# Substitutions in a minibinder designed against a Sharpea DtxR-family repressor

The target was an iron (metal) dependent repressor of the DtxR family from Sharpea.

Target sequence: MEERHLTESEEDYLESVLMITKEKGVCHSVDIVNHLQHRKSSVSVALSKLEEKGYLRKEGRDIILSDAGMKAAMHVYERHLFFKNTLMELGIDENQAEEEACAIEHDISDDTFRRIQARVQELRGEQ

Starting binder sequence: MIEIDLEKLPDGWRRVTARFDGEDRTALGRLVRKKDGIYVNLVIFDPNDNILVKDEEFPAEEVQ

Predicted complex (target, then binder):
Amino acid sequence: MEERHLTESEEDYLESVLMITKEKGVCHSVDIVNHLQHRKSSVSVALSKLEEKGYLRKEGRDIILSDAGMKAAMHVYERHLFFKNTLMELGIDENQAEEEACAIEHDISDDTFRRIQARVQELRGEQ
Amino acid sequence: MIEIDLEKLPDGWRRVTARFDGEDRTALGRLVRKKDGIYVNLVIFDPNDNILVKDEEFPAEEVQ
Repeated sequence: MEERHLTESEEDYLESVLMITKEKGVCHSVDIVNHLQHRKSSVSVALSKLEEKGYLRKEGRDIILSDAGMKAAMHVYERHLFFKNTLMELGIDENQAEEEACAIEHDISDDTFRRIQARVQELRGEQ
Repeated sequence: MIEIDLEKLPDGWRRVTARFDGEDRTALGRLVRKKDGIYVNLVIFDPNDNILVKDEEFPAEEVQ
């Protein structure tokens, strides 16, 4: 396995930092614990590993995305929003759409996602 | 117009407010120093958290 690729778990951590920062203005490890419902020790290990890889850094309690971290987080976030919004348009309630978007977003290749996204955009524009 | 405290230029992405199409929007920004000036990279969100601007670079003088 190449060291340059992020695991699904690592992607979820980076996405959570992005979402928390957008929502609260600052991200702390406890926010990630609450957001992902992972054990505090697991969150601590993941953050240290991501910092070592250069995806984020700790500034006191503040967790700050690097440029690489932001790009990775946005990749996951874009998929999350797409599936959540699409599921809600189909009538799925928000909590269920959120849960199912999280489940789907890692199981689809980027090529497949882009093709689905493009087709959905085409169909919305035709109506 | 985007308002950023330039004295606190961060290494990394921070929340900012960006004026986009006449509306104040939640955004994330990062300052980038280049030979020809200071730029800001922005991701701008709509009120429903959809992405309006995905990682675009602006001269800092066009951002306030």

All structures and binding effects described here were predicted by computation, not measured.

## 1. R14P and D49R

This mutant gave a predicted loss and could not be placed reliably on the target. The binder's strand residue Arg14 had formed a salt bridge with target Glu59, and its loop residue Asp49 with target Lys22. Proline may have disrupted the strand, while arginine would have brought positive charge toward Lys22.

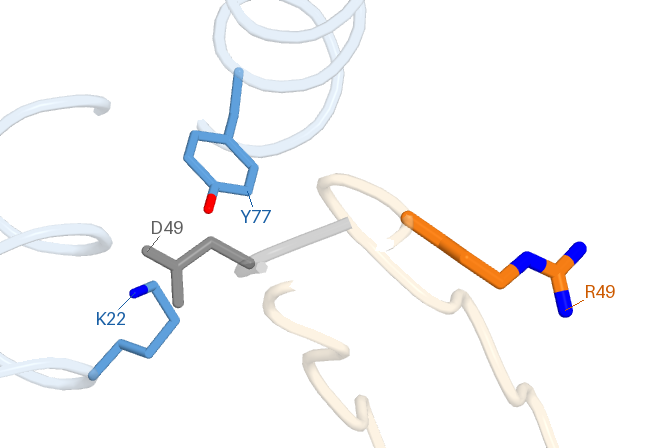
D49R, overlaid on the earlier pose, near target Lys22 and Tyr77, with the old side chain gray, the new one orange and target residues blue. Throughout, dashed lines are the polar contacts of just the one model drawn; the discussion ignores those that don't recur across predictions.

## 2. D49M and N50L

A large predicted loss followed these substitutions, and the binding pose became uncertain. Neither hydrophobic side chain could reproduce the loop's polar contacts: Asp49's salt bridge with target Lys22 and Asn50's hydrogen bond to target Asn85.

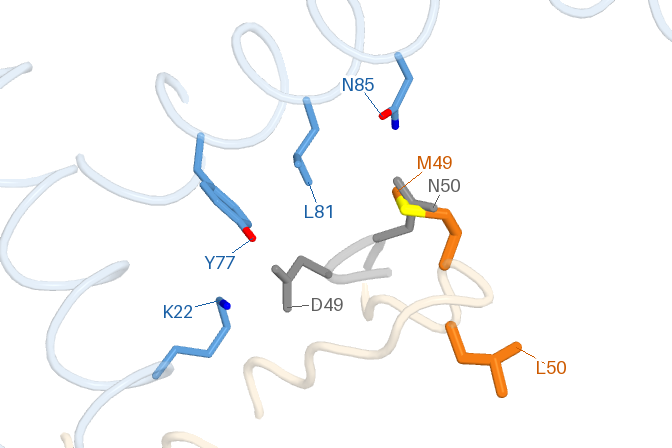
D49M and N50L, overlaid on the earlier pose, near target Lys22, Tyr77, Leu81 and Asn85.

## 3. R14Q and D49F

Predicted binding was essentially unchanged, so the starting binder remained the working design. Gln14 lost the salt bridge to target Glu59 but also removed a positive charge near target Arg57. Phe49 traded its salt bridge for packing against target Lys22 and Glu23, keeping its backbone hydrogen bond to target Tyr77. Neither salt bridge appeared indispensable.

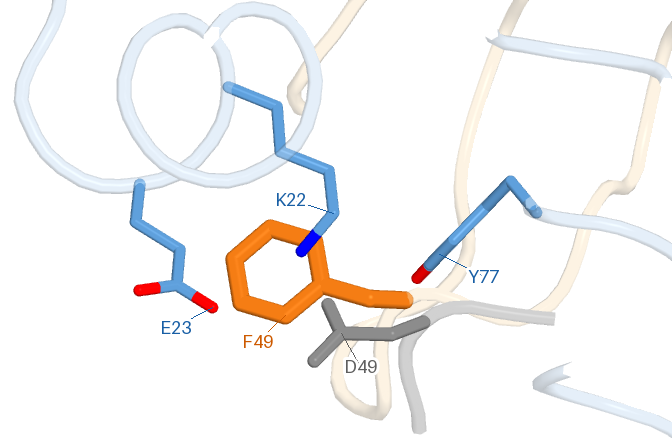
D49F with target Lys22, Glu23 and Tyr77.

## 4. R15V and N50Q

The pair produced a predicted loss, with no dependable pose. Binder Arg15 had reached from its strand to hydrogen-bond with the backbone of target Lys22 and Glu23, at a helix end, which valine's side chain cannot do. The longer Gln50 may also have fitted target Asn85 less well.

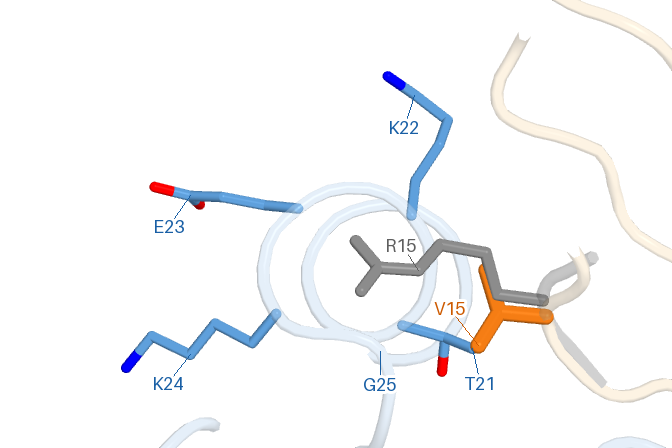
R15V beside target Thr21, Lys22, Glu23, Lys24 and Gly25.

## 5. E3K, G12A and D49G

This mutant showed a predicted gain and became the working design. Binder position 3 had no persistent target contact before or after. In a loop, Ala12 rested against target Ile64, which glycine had only grazed. Gly49 gave up the salt bridge to target Lys22 but kept the backbone hydrogen bond to Tyr77, while binder Trp13 lost its backbone bond to target Leu65. Added packing or a more relaxed loop could explain the gain.

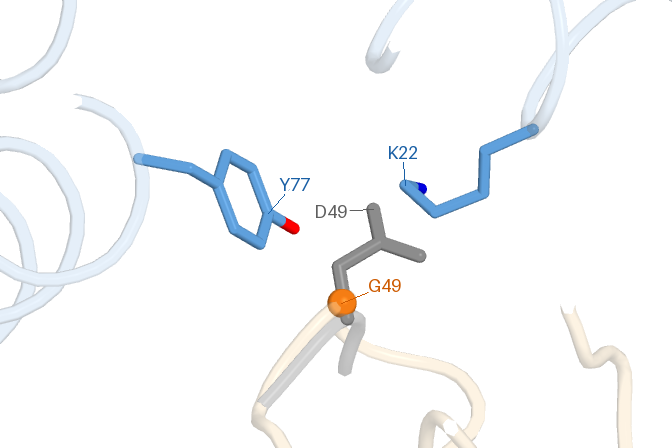
D49G with target Lys22 and Tyr77.

## 6. R30F and F45A

The result was a large predicted loss, and no convincing complex formed. Both positions lay in binder strands. Phenylalanine was a poor chemical match for target Asp67, which Arg30 had touched, and alanine removed the ring that had lain against target Lys22 and Tyr77.

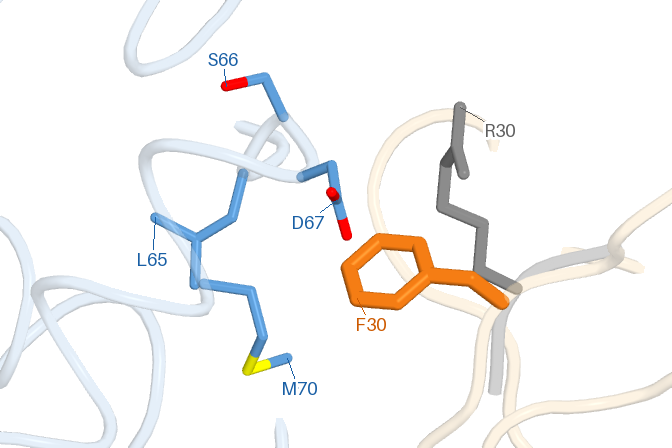
R30F, overlaid on the earlier pose, near target Leu65, Ser66, Asp67 and Met70.

## 7. G49D and K54Y

Together these gave a predicted loss. Asp49 recovered its salt bridge with target Lys22, while Tyr54, in a loop, exchanged lysine's salt bridge with target Glu78 for contact with target Met74. Either that exchange or the removal of a flexible glycine may have been costly.

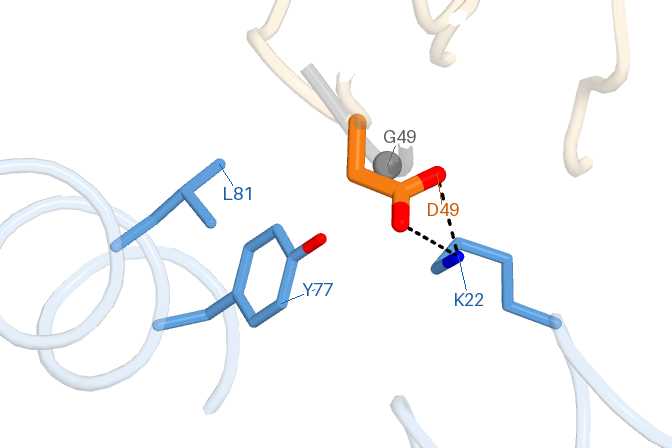
G49D with target Lys22, Tyr77 and Leu81.

## 8. A12S and F45S

This mutant suffered a large predicted loss and lacked a reliable pose. Small polar serines replaced Ala12, which had touched target Ile64, and Phe45, which had covered target Lys22 and Tyr77. Removing the ring was plausibly the greater disruption, although it was not tested alone.

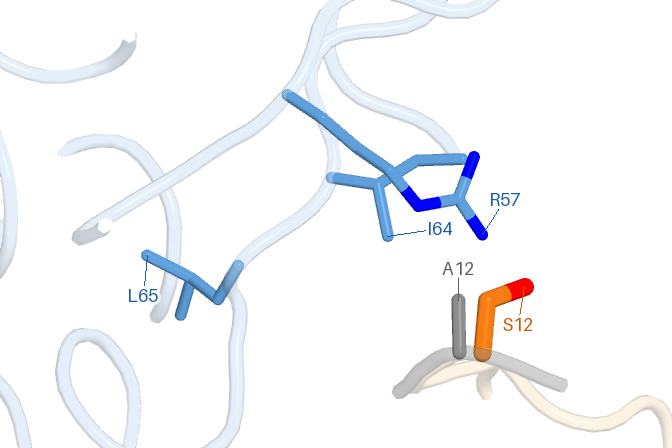
A12S near target Arg57, Ile64 and Leu65.

## 9. V43W and F45E

A large predicted loss accompanied this pair. Trp43 extended its strand's contact from target Met74 to Met70 and Tyr77, and Glu45 formed a salt bridge with target Lys22 and a hydrogen bond to Tyr77. However, binder Gly49 and Asn50 lost their hydrogen bonds, and Ile51 left target Met74. Added bulk or a partly buried charge may have displaced that loop.

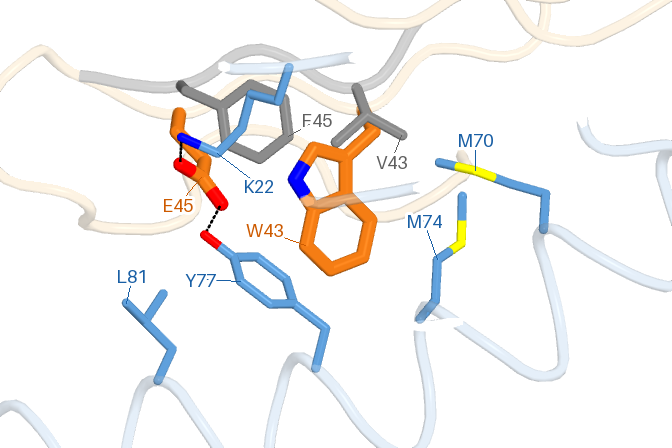
F45E and V43W with target Lys22, Met70, Met74, Tyr77 and Leu81.

## 10. W13L and G49K

These substitutions brought a large predicted loss and left the pose unresolved. Leucine offered less surface than the binder's loop residue Trp13 had presented to target Met70. Lys49 would also have placed a like charge near target Lys22.

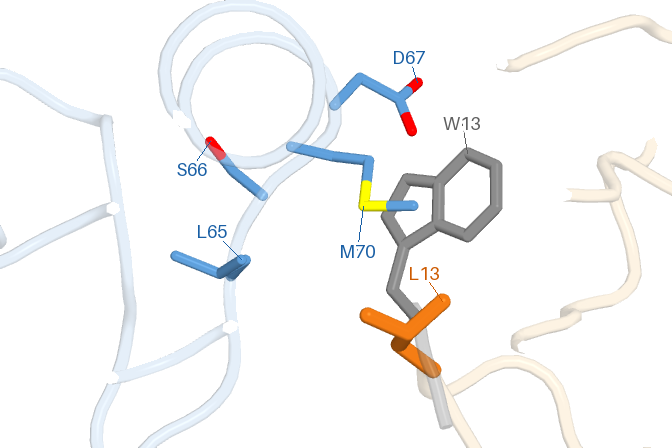
W13L near target Leu65, Ser66, Asp67 and Met70.

## 11. W13Y and L28V

There was no appreciable predicted change, and the mutant was not adopted. Tyr13 kept an aromatic ring on target Met70, also touching Leu65 and hydrogen-bonding to Asp67. In its strand, Val28 retained target Leu18 but exchanged Met70 for Thr21 and Lys22. Weakened contacts at binder Arg14 and Arg15 may have offset any benefit.

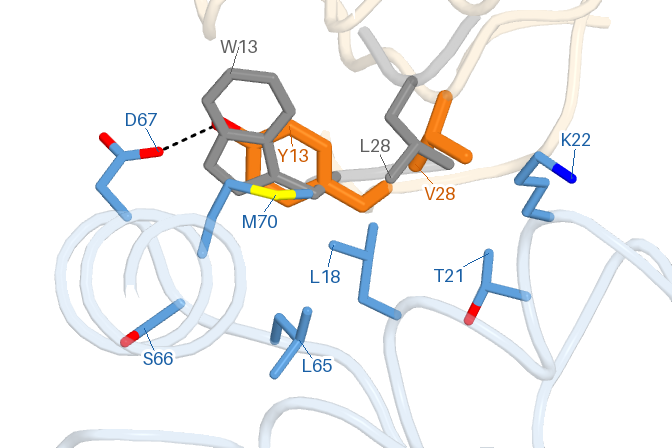
W13Y and L28V with target Leu18, Thr21, Lys22, Leu65, Asp67 and Met70.

## 12. K54P and D55L

The mutant delivered a large predicted gain and became the working design. The binder's loop residue Asp55 had sat near the like-charged target Asp67, whereas Leu55 packed against target Met70, plausibly replacing repulsion with hydrophobic contact. Pro54 gave up the salt bridge to target Glu78 and made no lasting contact, though it may have stiffened the loop.

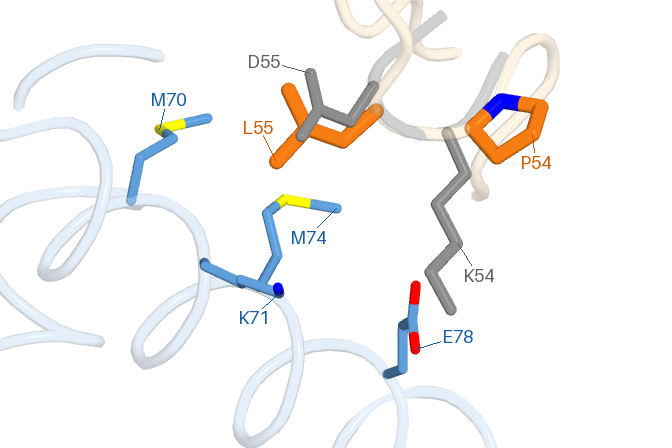
D55L and K54P with target Met70, Lys71, Met74 and Glu78.

## 13. A12F and N50D

A predicted gain made this mutant the working design. Phe12 contacted target Ile64, as alanine had, and Asp50 preserved the hydrogen bond to target Asn85. The partners were the same, so the contacts did not explain the gain, although a larger nonpolar surface or a stronger hydrogen-bond acceptor could have helped.

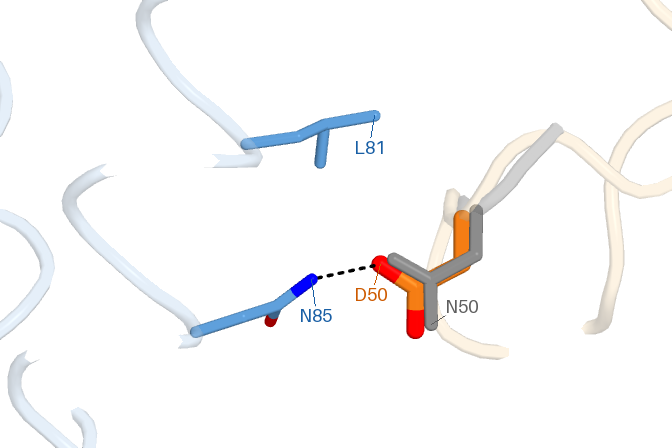
N50D with target Leu81 and Asn85.

## 14. G49D and D50N

Restoring both starting residues caused a large predicted loss. Asp49 again formed a salt bridge with target Lys22, and Asn50 still bonded to target Asn85. Nothing in these contacts accounted for the loss, which suggested that loop geometry or charge placement mattered more than the salt bridge.

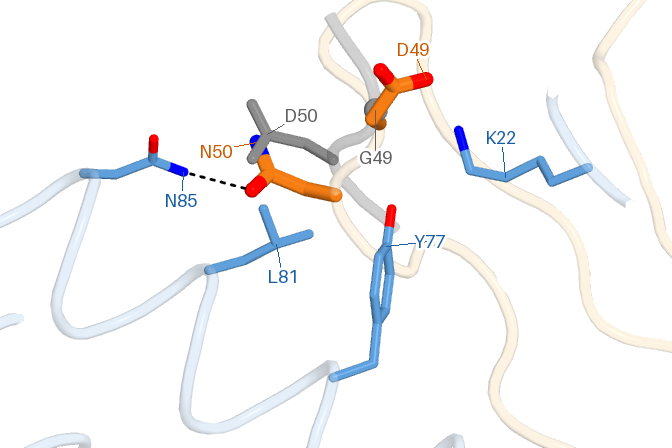
G49D and D50N with target Lys22, Tyr77, Leu81 and Asn85.

## 15. N41D, D50S and L55F

This combination incurred a large predicted loss. Asp41 put a negative charge on a binder strand beside target Asp67, which asparagine had scarcely touched. The shorter Ser50 lost the hydrogen bond to target Asn85. Phe55 kept contact with target Met70 and reached Lys71, apparently without compensating.

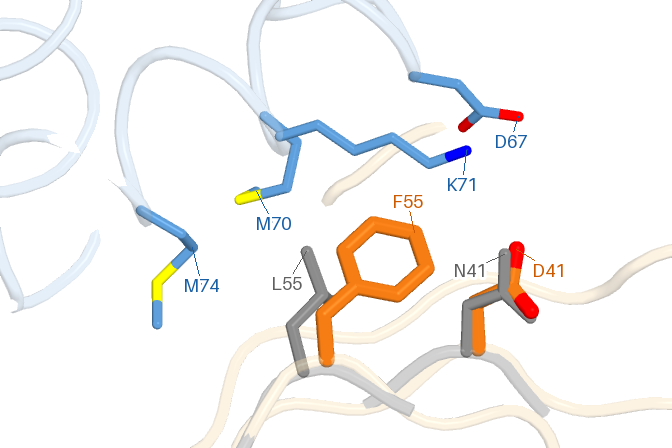
L55F and N41D with target Asp67, Met70, Lys71 and Met74.

## 16. F45D and L55M

The outcome was a large predicted loss, with no trustworthy pose. Aspartate introduced charge where binder Phe45 had packed against target Lys22, Met74 and Tyr77. Methionine at position 55, facing target Met70, was chemically the milder change.

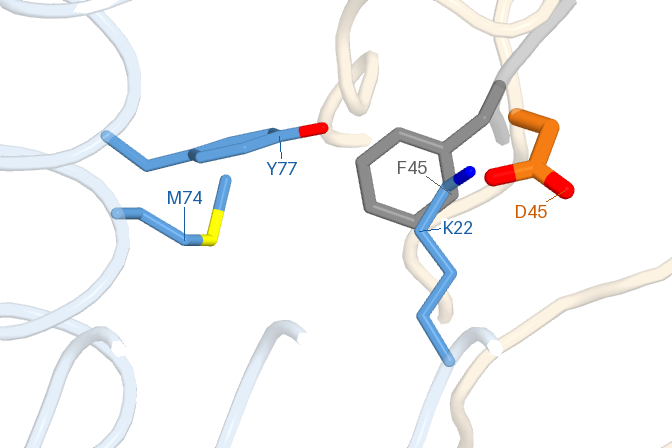
F45D near target Lys22, Met74 and Tyr77.

## 17. W13L and F45S

Replacing both aromatic residues led to a large predicted loss and an undefined binding mode. Leu13 could not supply tryptophan's hydrogen bond to target Asp67, and Ser45 was probably too small to cover target Met74 and Tyr77.

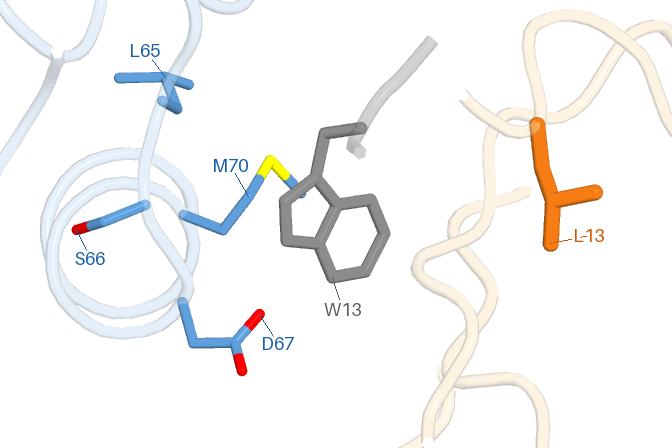
W13L, overlaid on the earlier pose, near target Leu65, Ser66, Asp67 and Met70.

## Final design and what the target favored

Mutant 13 was the best design overall, with a confidently modelled interface and a large predicted gain over the start. It carried E3K, G12F, D49G, N50D, K54P and D55L.

Final binder sequence: MIKIDLEKLPDFWRRVTARFDGEDRTALGRLVRKKDGIYVNLVIFDPNGDILVPLEEFPAEEVQ

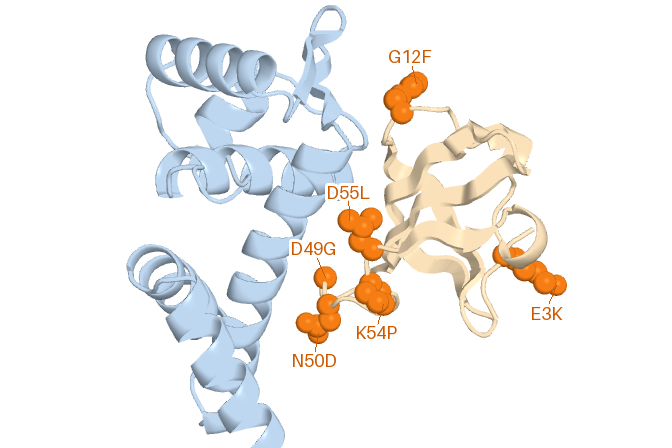
The final complex, with the target pale blue, the binder pale orange and side chains that differ from the start as orange spheres.

Because substitutions were always combined, individual preferences remained inferences. The predictions favored nonpolar coverage of the target's helical face: binder Leu28 and Leu55 on Met70, and Val43, Phe45 and Ile51 on Met74, with the last two also on Tyr77. They favored an aromatic residue at binder position 13, against target Met70, and a nonpolar one at 12, against target Ile64.

Around this core, the favored design placed Arg15 against the backbone of target Lys22 and Glu23, and Arg30 opposite target Asp67. Its loop paired Gly49, bonded through the backbone to target Tyr77, with Asp50, bonded to target Asn85, and carried proline at 54.

The predictions argued against small or charged replacements for binder Phe45, leucine at 13, positive charge at 49, and acidic residues at 41 or 55 near target Asp67. Salt bridges to target Lys22 and Glu78 appeared expendable, and extra contacts were best avoided where they came at the expense of the loop's hydrogen bonds.